Designing a minibinder for a Paenibacillus GAF domain-containing protein

The target is a GAF domain-containing protein from Paenibacillus, possibly just one domain of it. Its site combines an exposed strand edge with neighbouring helices and loops that offer both arginines and nonpolar side chains.

Target sequence: MNDLLPEVKSELDSLRALISCDVAALAWIHSAHNFFRWRYISGNRNDRYRRISFKPGYGLSGMAVRLGRSVETNPLLGDTYRLRQDSALMLAEQLHSAFVAPIFGADNIPKGVVLVGQRNTYSFVPHDTALVEQTARRLGALKFNLS

The starting minibinder, 94 residues long: NTVDITLKELYKLSKLLENKSKKDLEAKLLKAAKILHKLIKKYSDVDEEKLYESIIKRYAKYGNEDPALIIFDVLEENGIEYYIHHDDEDEDED

Computed backbone of the complex, before any changes:
Amino acid sequence: MNDLLPEVKSELDSLRALISCDVAALAWIHSAHNFFRWRYISGNRNDRYRRISFKPGYGLSGMAVRLGRSVETNPLLGDTYRLRQDSALMLAEQLHSAFVAPIFGADNIPKGVVLVGQRNTYSFVPHDTALVEQTARRLGALKFNLS
Amino acid sequence: NTVDITLKELYKLSKLLENKSKKDLEAKLLKAAKILHKLIKKYSDVDEEKLYESIIKRYAKYGNEDPALIIFDVLEENGIEYYIHHDDEDEDED
């Protein structure tokens, strides 16, 4: 039996503390279906993340999965409002900026994402985004099932 | 037993609640209640009037600063189980 939550909790709580963001969250693929559910969030104000799913290509997190690379809100492009409306998690947690890195399993198939977010307009710096991506790689290397 | 709500439906409801003008506010809140009732009526006996009262109460609390929070609160205080999905299949319903 895989007890997944302590390792996920440790990684995300540590990431949130290291980069001082408001939230850090993990979404994972739901069994054999083509959608992802939010499984853990550090720094959340409510438990609405449990009610939210997304598909590849839709919203910020869906784009990270579809493109196979990290994506973020960019205040210089003025797209944060539209991206928030396409992301139920950002709405539920009142996030105004986010950086999302995909999680790959051993087969290089996206298995989930790591999202970090702030409740103000913010541009994540390269040191912090590297830490998010390192966290995503460690989670992808773990043998666990979050279904 | 669970209402599936798309992000487009949430956006439509949120847009009605964003109104910064008092002109037409009551009509917009009532329209939001009608849309929400249409979404939930297969799964809940909560009627449109109850939803309208809940929306007014939460609107008085939050104003139009966080419209989506009003919708989340209204669903939850009326005991409605829901999931939010990002799905484009439903955008032709109007």

At the start, the binder's second strand pairs with target Arg51 and Ser53. Its fourth helix faces target Arg48, Leu91, Ala92 and Gln94, while its first helix meets target Tyr81, Gln85, Asp86 and Ala88. Every structure and binding outcome here is computed, and none is measured. Each design makes one or more swaps in the template, meaning the best design so far, and is compared with it.

1. Does Lys15Glu, in the binder's first helix, leave binding intact? No, it impairs predicted binding. The lysine only grazes target Tyr81, and the glutamate finds no lasting partner. So faint a contact hardly explains the loss, though reversing the charge may matter.

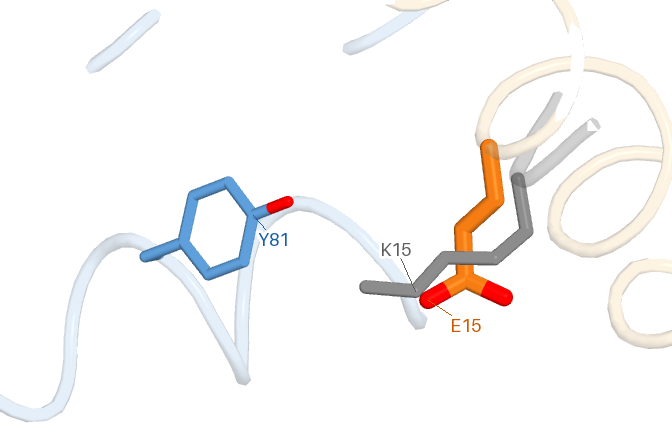
Lys15Glu beside target Tyr81, with the old side chain gray, the new one orange and target residues blue. Here and below, any dashes link polar atoms that lie close in one sampled model; the description keeps to bonds found in a majority of the models.

2. What do Glu81Lys and Tyr82His, where a loop enters the second strand, do to the strength of the complex? They greatly weaken it in the prediction, leaving no reliable placement for the binder. In the template, binder Glu81 forms a salt bridge with target Arg51, while binder Tyr82 rests against that arginine and makes a backbone hydrogen bond to it. Lysine could repel the arginine and histidine offers a smaller ring, but their effects cannot be separated.

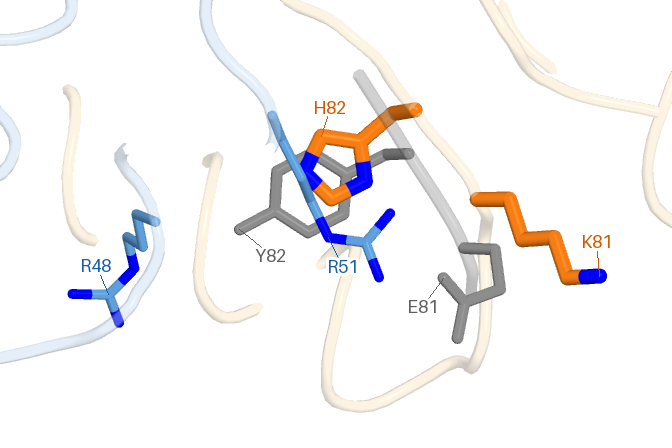
Tyr82His and Glu81Lys with target Arg48 and Arg51.

3. Would Phe72Met, in the fourth helix, make the binder hold the target any differently? Yes, far more weakly, as modelled. Both side chains lie against target Arg48 and Ala92, and binder Tyr83 even gains contact with target Arg37. The contacts leave the drop unexplained; perhaps a flat, rigid ring fills this space better than a flexible chain.

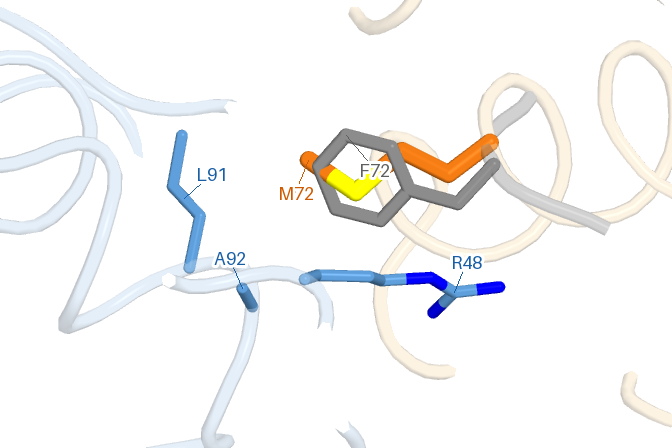
Phe72Met with target Arg48, Leu91 and Ala92.

4. Does His86Glu, in the second strand, preserve binding? Yes, and predicted binding improves, so this becomes the template. The histidine leans on target Phe54 and Tyr58. The glutamate keeps Phe54, pairs its backbone with those of target Ser53 and Lys55, touches target Ser87 and Ala88, and hydrogen bonds to the Ala88 backbone. The longer strand pairing and added anchoring plausibly outweigh a lost hydrogen bond between binder Glu18 and target Tyr81.

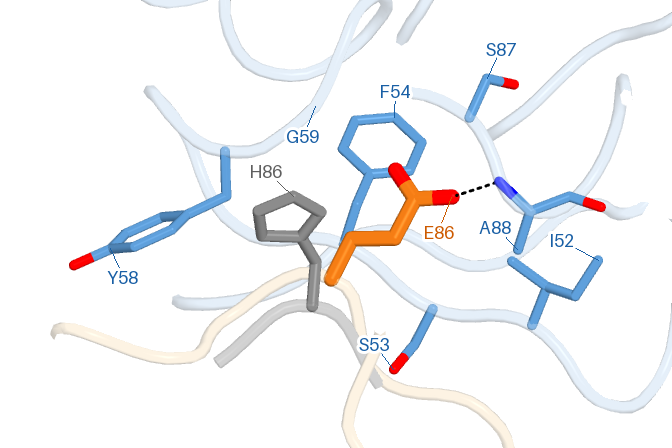
His86Glu with target Ser53, Phe54, Tyr58, Ser87 and Ala88.

5. What do Glu76Ala, in the fourth helix, and Glu86Ser, in the second strand, do to the complex? They sharply reduce its computed strength, and no trustworthy arrangement emerges. Alanine cannot keep the salt bridge from binder Glu76 to target Arg48, and serine may be too short to reach the backbone of target Ala88. Either loss could be responsible.

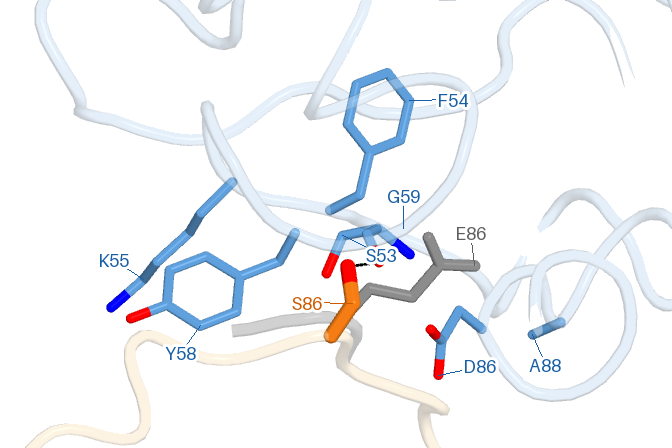
Glu86Ser with target Ser53, Phe54, Lys55 and Ala88.

6. Would a design with Tyr83Thr, in the second strand, bind any differently from the template? No, essentially no differently in the prediction, and the template stays. Tyrosine rests on target Arg51, which threonine merely brushes, while binder Glu76 gains a salt bridge to that arginine. The ring may be dispensable, or the new bridge may compensate.

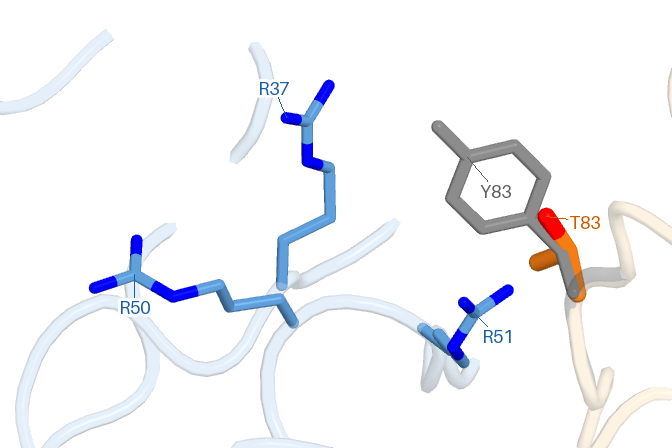
Tyr83Thr with target Arg37, Arg50 and Arg51.

7. Do Ile70Val, in the fourth helix, and Asp90Pro, in the tail, leave binding intact? Yes, and they improve modelled binding, so both enter the template. Neither isoleucine nor valine steadily touches the target, nor does the aspartate, and proline only skims target Asp86. Binder Leu69 gains packing against target Ala92, while binder Glu86 loses its packing against target Ala88. Proline may stiffen the tail or valine may let the helix settle, but the contacts do not decide.

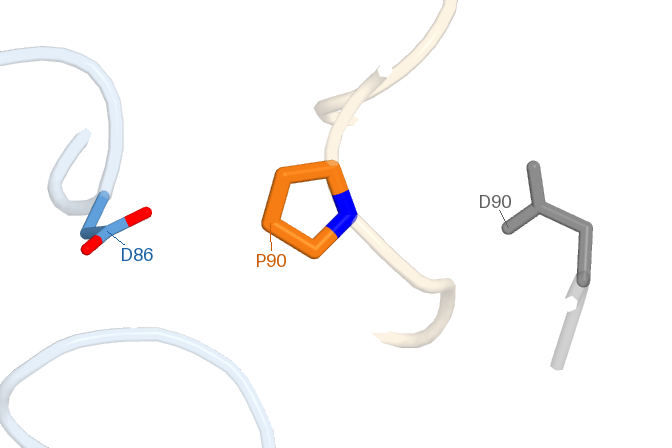
Asp90Pro near target Asp86, with the old binder laid onto the new pose.

8. What happens to the strength of the complex with Ala68Arg, in the fourth helix, and Ile84Lys, in the second strand? It is predicted to fall steeply, and the binder's position becomes uncertain. In the template, the alanine meets target Leu91, and the isoleucine covers target Ala88 while pairing with the backbone of target Arg51 and Ser53. Long, charged side chains probably suit these nonpolar spots poorly, though neither swap is tested alone.

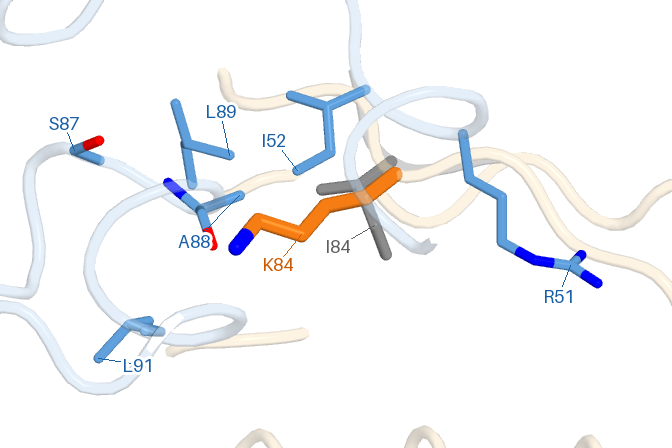
Ile84Lys laid onto the earlier design's pose, with target Arg51, Ile52, Ala88 and Leu91.

9. Would Glu93Asp, near the tail's end, change how tightly the binder holds? No, computed binding is about the same, and the swap is not kept. The template's glutamate forms a salt bridge with target Arg82, which the shorter aspartate gives up, and binder Pro67 loses touch with target Tyr81. Both contacts appear to contribute little, as is common for a salt bridge on a flexible end.

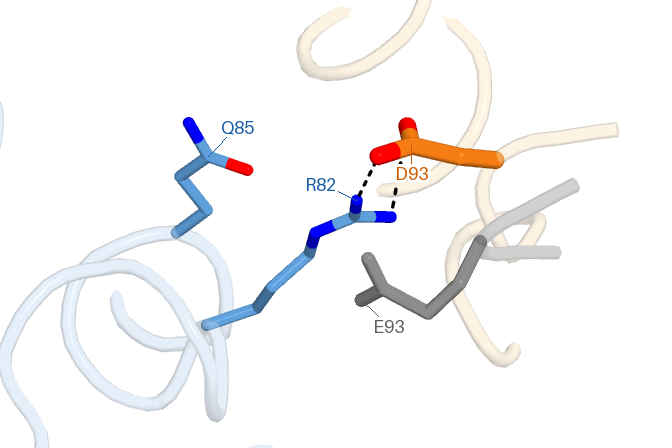
Glu93Asp with target Arg82 and Gln85.

10. Does binding hold up under Asp73Tyr, in the fourth helix, and Ile84Val, in the second strand? No, it is predicted to suffer. The aspartate's salt bridge to target Arg48 gives way to a glancing touch from tyrosine. Valine retains the strand pairing and the contact with target Ala88. Among other shifts, binder Leu69 leaves target Ala92 and binder Glu86 unpairs from target Lys55. The missing charge is a reasonable suspect, but the smaller valine may contribute.

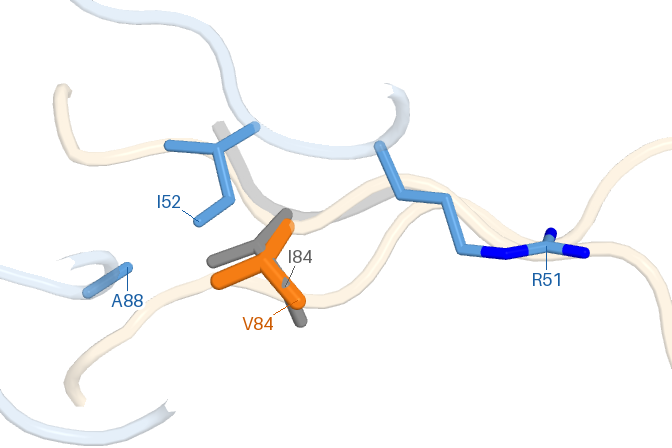
Ile84Val with target Arg51, Ile52 and Ala88.

11. What do Ala68Leu and Phe72Leu, in the fourth helix, together with Glu86Leu in the second strand, do to the complex? They weaken it severely in the model, with no dependable docking. Leucine could crowd target Leu91 where alanine fits, cover target Arg48, Leu91 and Ala92 less well than the ring, and lose the glutamate's hydrogen bond to target Ala88. The blame cannot be divided.

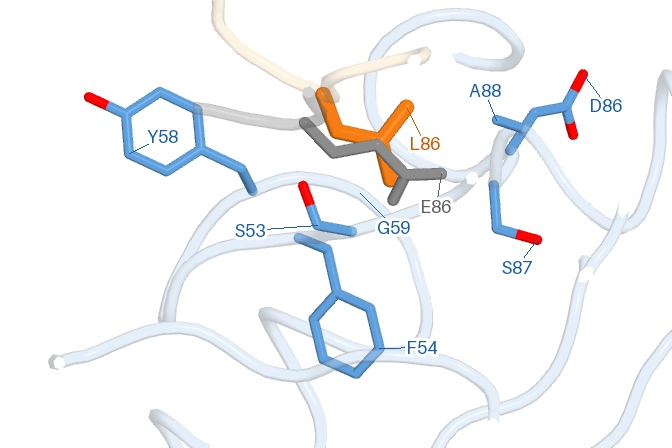
Glu86Leu with target Ser53, Phe54, Ser87 and Ala88.

12. Would Glu76Leu, in the fourth helix, alter the binder's grip? Yes, the predicted grip is far weaker. The salt bridge to target Arg48 disappears, and leucine makes no stable contact in its place. Added packing of binder Glu86 against target Ser87 and Ala88 does not make up for it. As a lone swap, this suggests that an acid facing the arginine matters considerably.

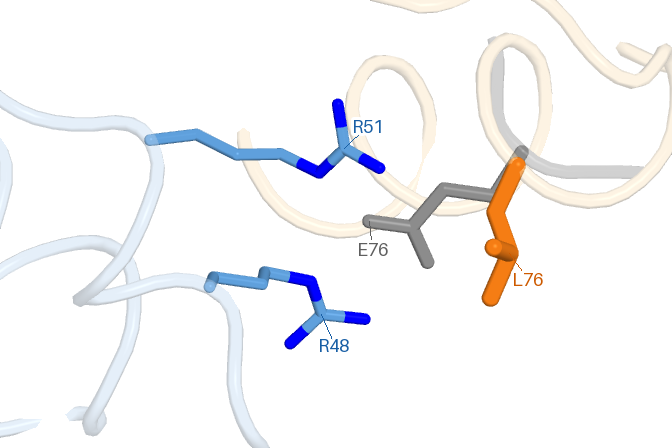
Glu76Leu with target Arg48 and Arg51.

13. Do Leu69Gln, in the fourth helix, and Glu86Asn, in the second strand, leave binding intact? No, they badly impair computed binding. Leucine lies against target Ala92 and Gln94; glutamine keeps the latter and hydrogen bonds to target Arg48 and the backbones of target Leu91 and Ala92. Asparagine stays paired with target Ser53 but trades bonds to target Lys55 and Ala88 for contact with target Tyr58. The new polar contacts may not repay the cost of shedding water, or the shorter strand pairing may be at fault.

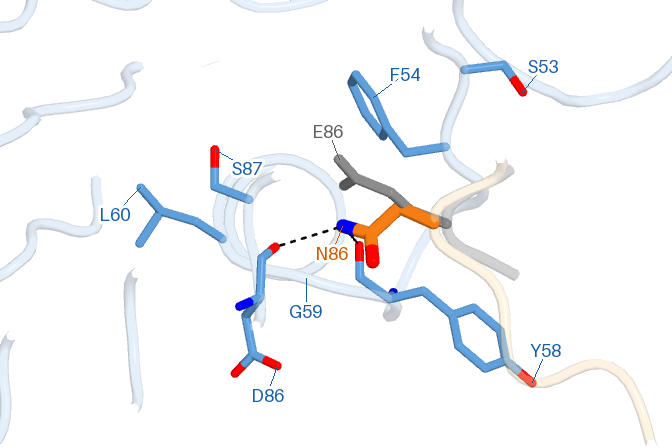
Glu86Asn with target Ser53, Phe54 and Tyr58.

14. How does the complex respond to Leu7Arg in the first helix, Ile84Phe in the second strand and Glu93Arg in the tail? Its modelled strength drops greatly. Binder Arg7 exchanges leucine's packing against target Asp86 and Ala88 for a salt bridge to that aspartate. Binder Phe84 stays paired but leaves target Ala88. Binder Arg93 meets target Phe35, Ser53 and Lys55 instead of target Arg82, and binder Glu86 unpairs from target Lys55. Disturbed packing and pairing may outweigh the new contacts, with no single swap implicated.

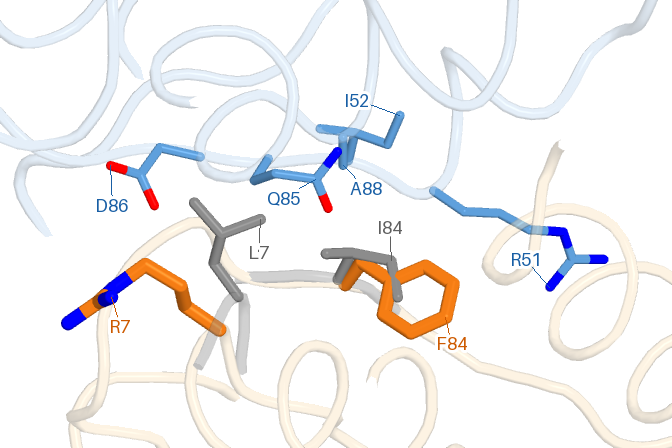
Ile84Phe and Leu7Arg with target Arg51, Ile52, Asp86 and Ala88.

15. Would Tyr82Trp, in the second strand, leave the binder binding any differently? Yes, it is expected to bind more weakly. Tryptophan keeps tyrosine's contacts with target Arg51 and also reaches target Arg48. Binder Pro67 parts from target Tyr81, but that happens harmlessly in design 9. The contacts give no clear cause, though the larger ring may fit awkwardly.

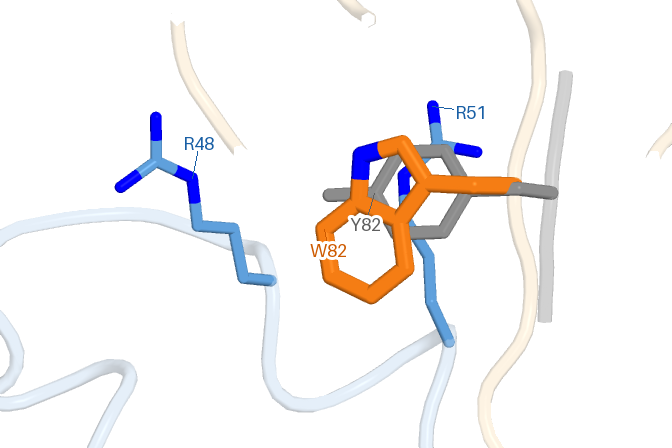
Tyr82Trp with target Arg48 and Arg51.

16. Is binding preserved with Tyr82Arg, in the second strand, and Glu93Asp, in the tail? No, predicted binding is much poorer, and the binder has no convincing position. In the template, these residues engage target Arg51 and Arg82 respectively. Since Glu93Asp alone changes little, suspicion falls on Tyr82Arg, which replaces a ring lying against an arginine with another positive charge.

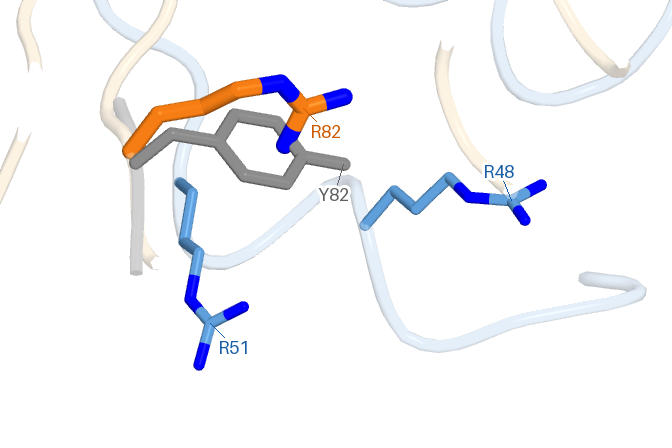
Tyr82Arg with target Arg48 and Arg51.

17. What do Leu7Gln, in the first helix, and Asp87Gly and Asp88Pro, just past the second strand, do to the complex? They strengthen it in the prediction, and all are kept. Glutamine retains leucine's packing against target Asp86 and Ala88 and adds a hydrogen bond to the backbone of target Gln85. Glycine gives up aspartate's contact with target Lys55 and just grazes target Tyr58, while proline settles against that ring, which its predecessor only brushes. Binder Glu86 gains contact with target Ser87, and binder Pro90 with target Phe35. A reshaped loop, the added hydrogen bond or both could account for the gain.

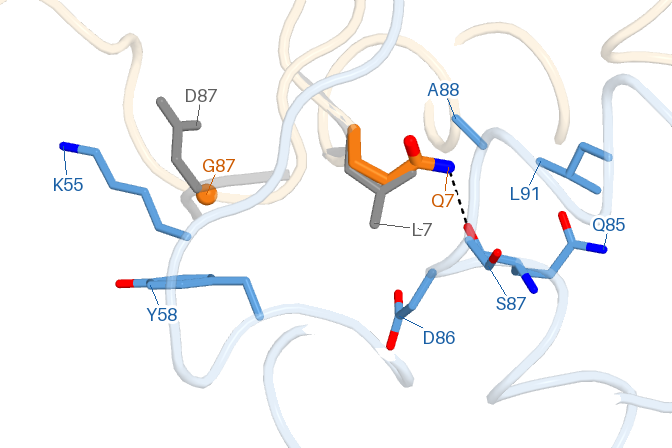
Leu7Gln and Asp87Gly with target Lys55, Tyr58, Gln85, Asp86 and Ala88.

The best design overall is design 17, carrying Leu7Gln, Ile70Val, His86Glu, Asp87Gly, Asp88Pro and Asp90Pro. It is predicted to bind far better than the start, with a confidently modelled interface.

Its sequence: NTVDITQKELYKLSKLLENKSKKDLEAKLLKAAKILHKLIKKYSDVDEEKLYESIIKRYAKYGNEDPALVIFDVLEENGIEYYIHEGPEPEDED

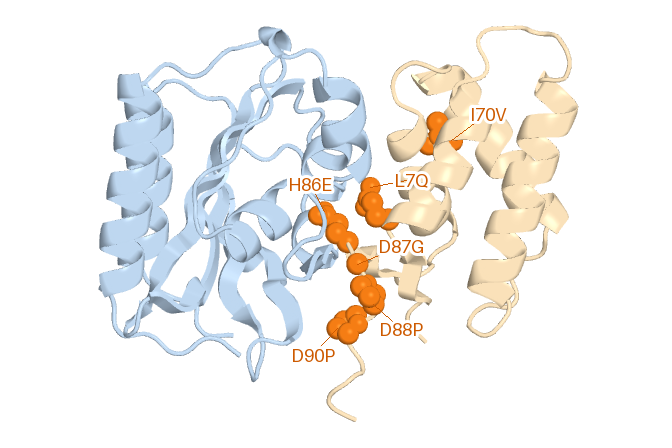
The whole final complex, with the target pale blue, the binder pale orange and side chains that differ from the start as orange spheres.

So what does this target want from a binder? The predictions favor a strand paired along target Arg51, Ser53 and Lys55, with binder Ile84 covering target Ala88 and binder Glu86 bonding to that alanine's backbone. They favor acids and aromatic rings around target Arg48 and Arg51. Lone swaps support binder Phe72, Glu76, Tyr82 and Glu86, whereas the case for binder Asp73, Glu81 and Ile84, and for small Ala68 and nonpolar Leu69 beside target Leu91 and Ala92, rests on combined swaps. Also as parts of combinations, they favor glutamine at binder position 7 and tail prolines against target Tyr58 and Phe35. Binder positions 83 and 93 tolerate threonine and aspartate respectively.

The predictions argue against removing acids or adding positive charge near target Arg48 and Arg51, putting bulky or charged side chains at binder positions 68 and 84, and reversing the charge of binder Lys15. They appear to reward complementary shape and charge more than added contacts alone.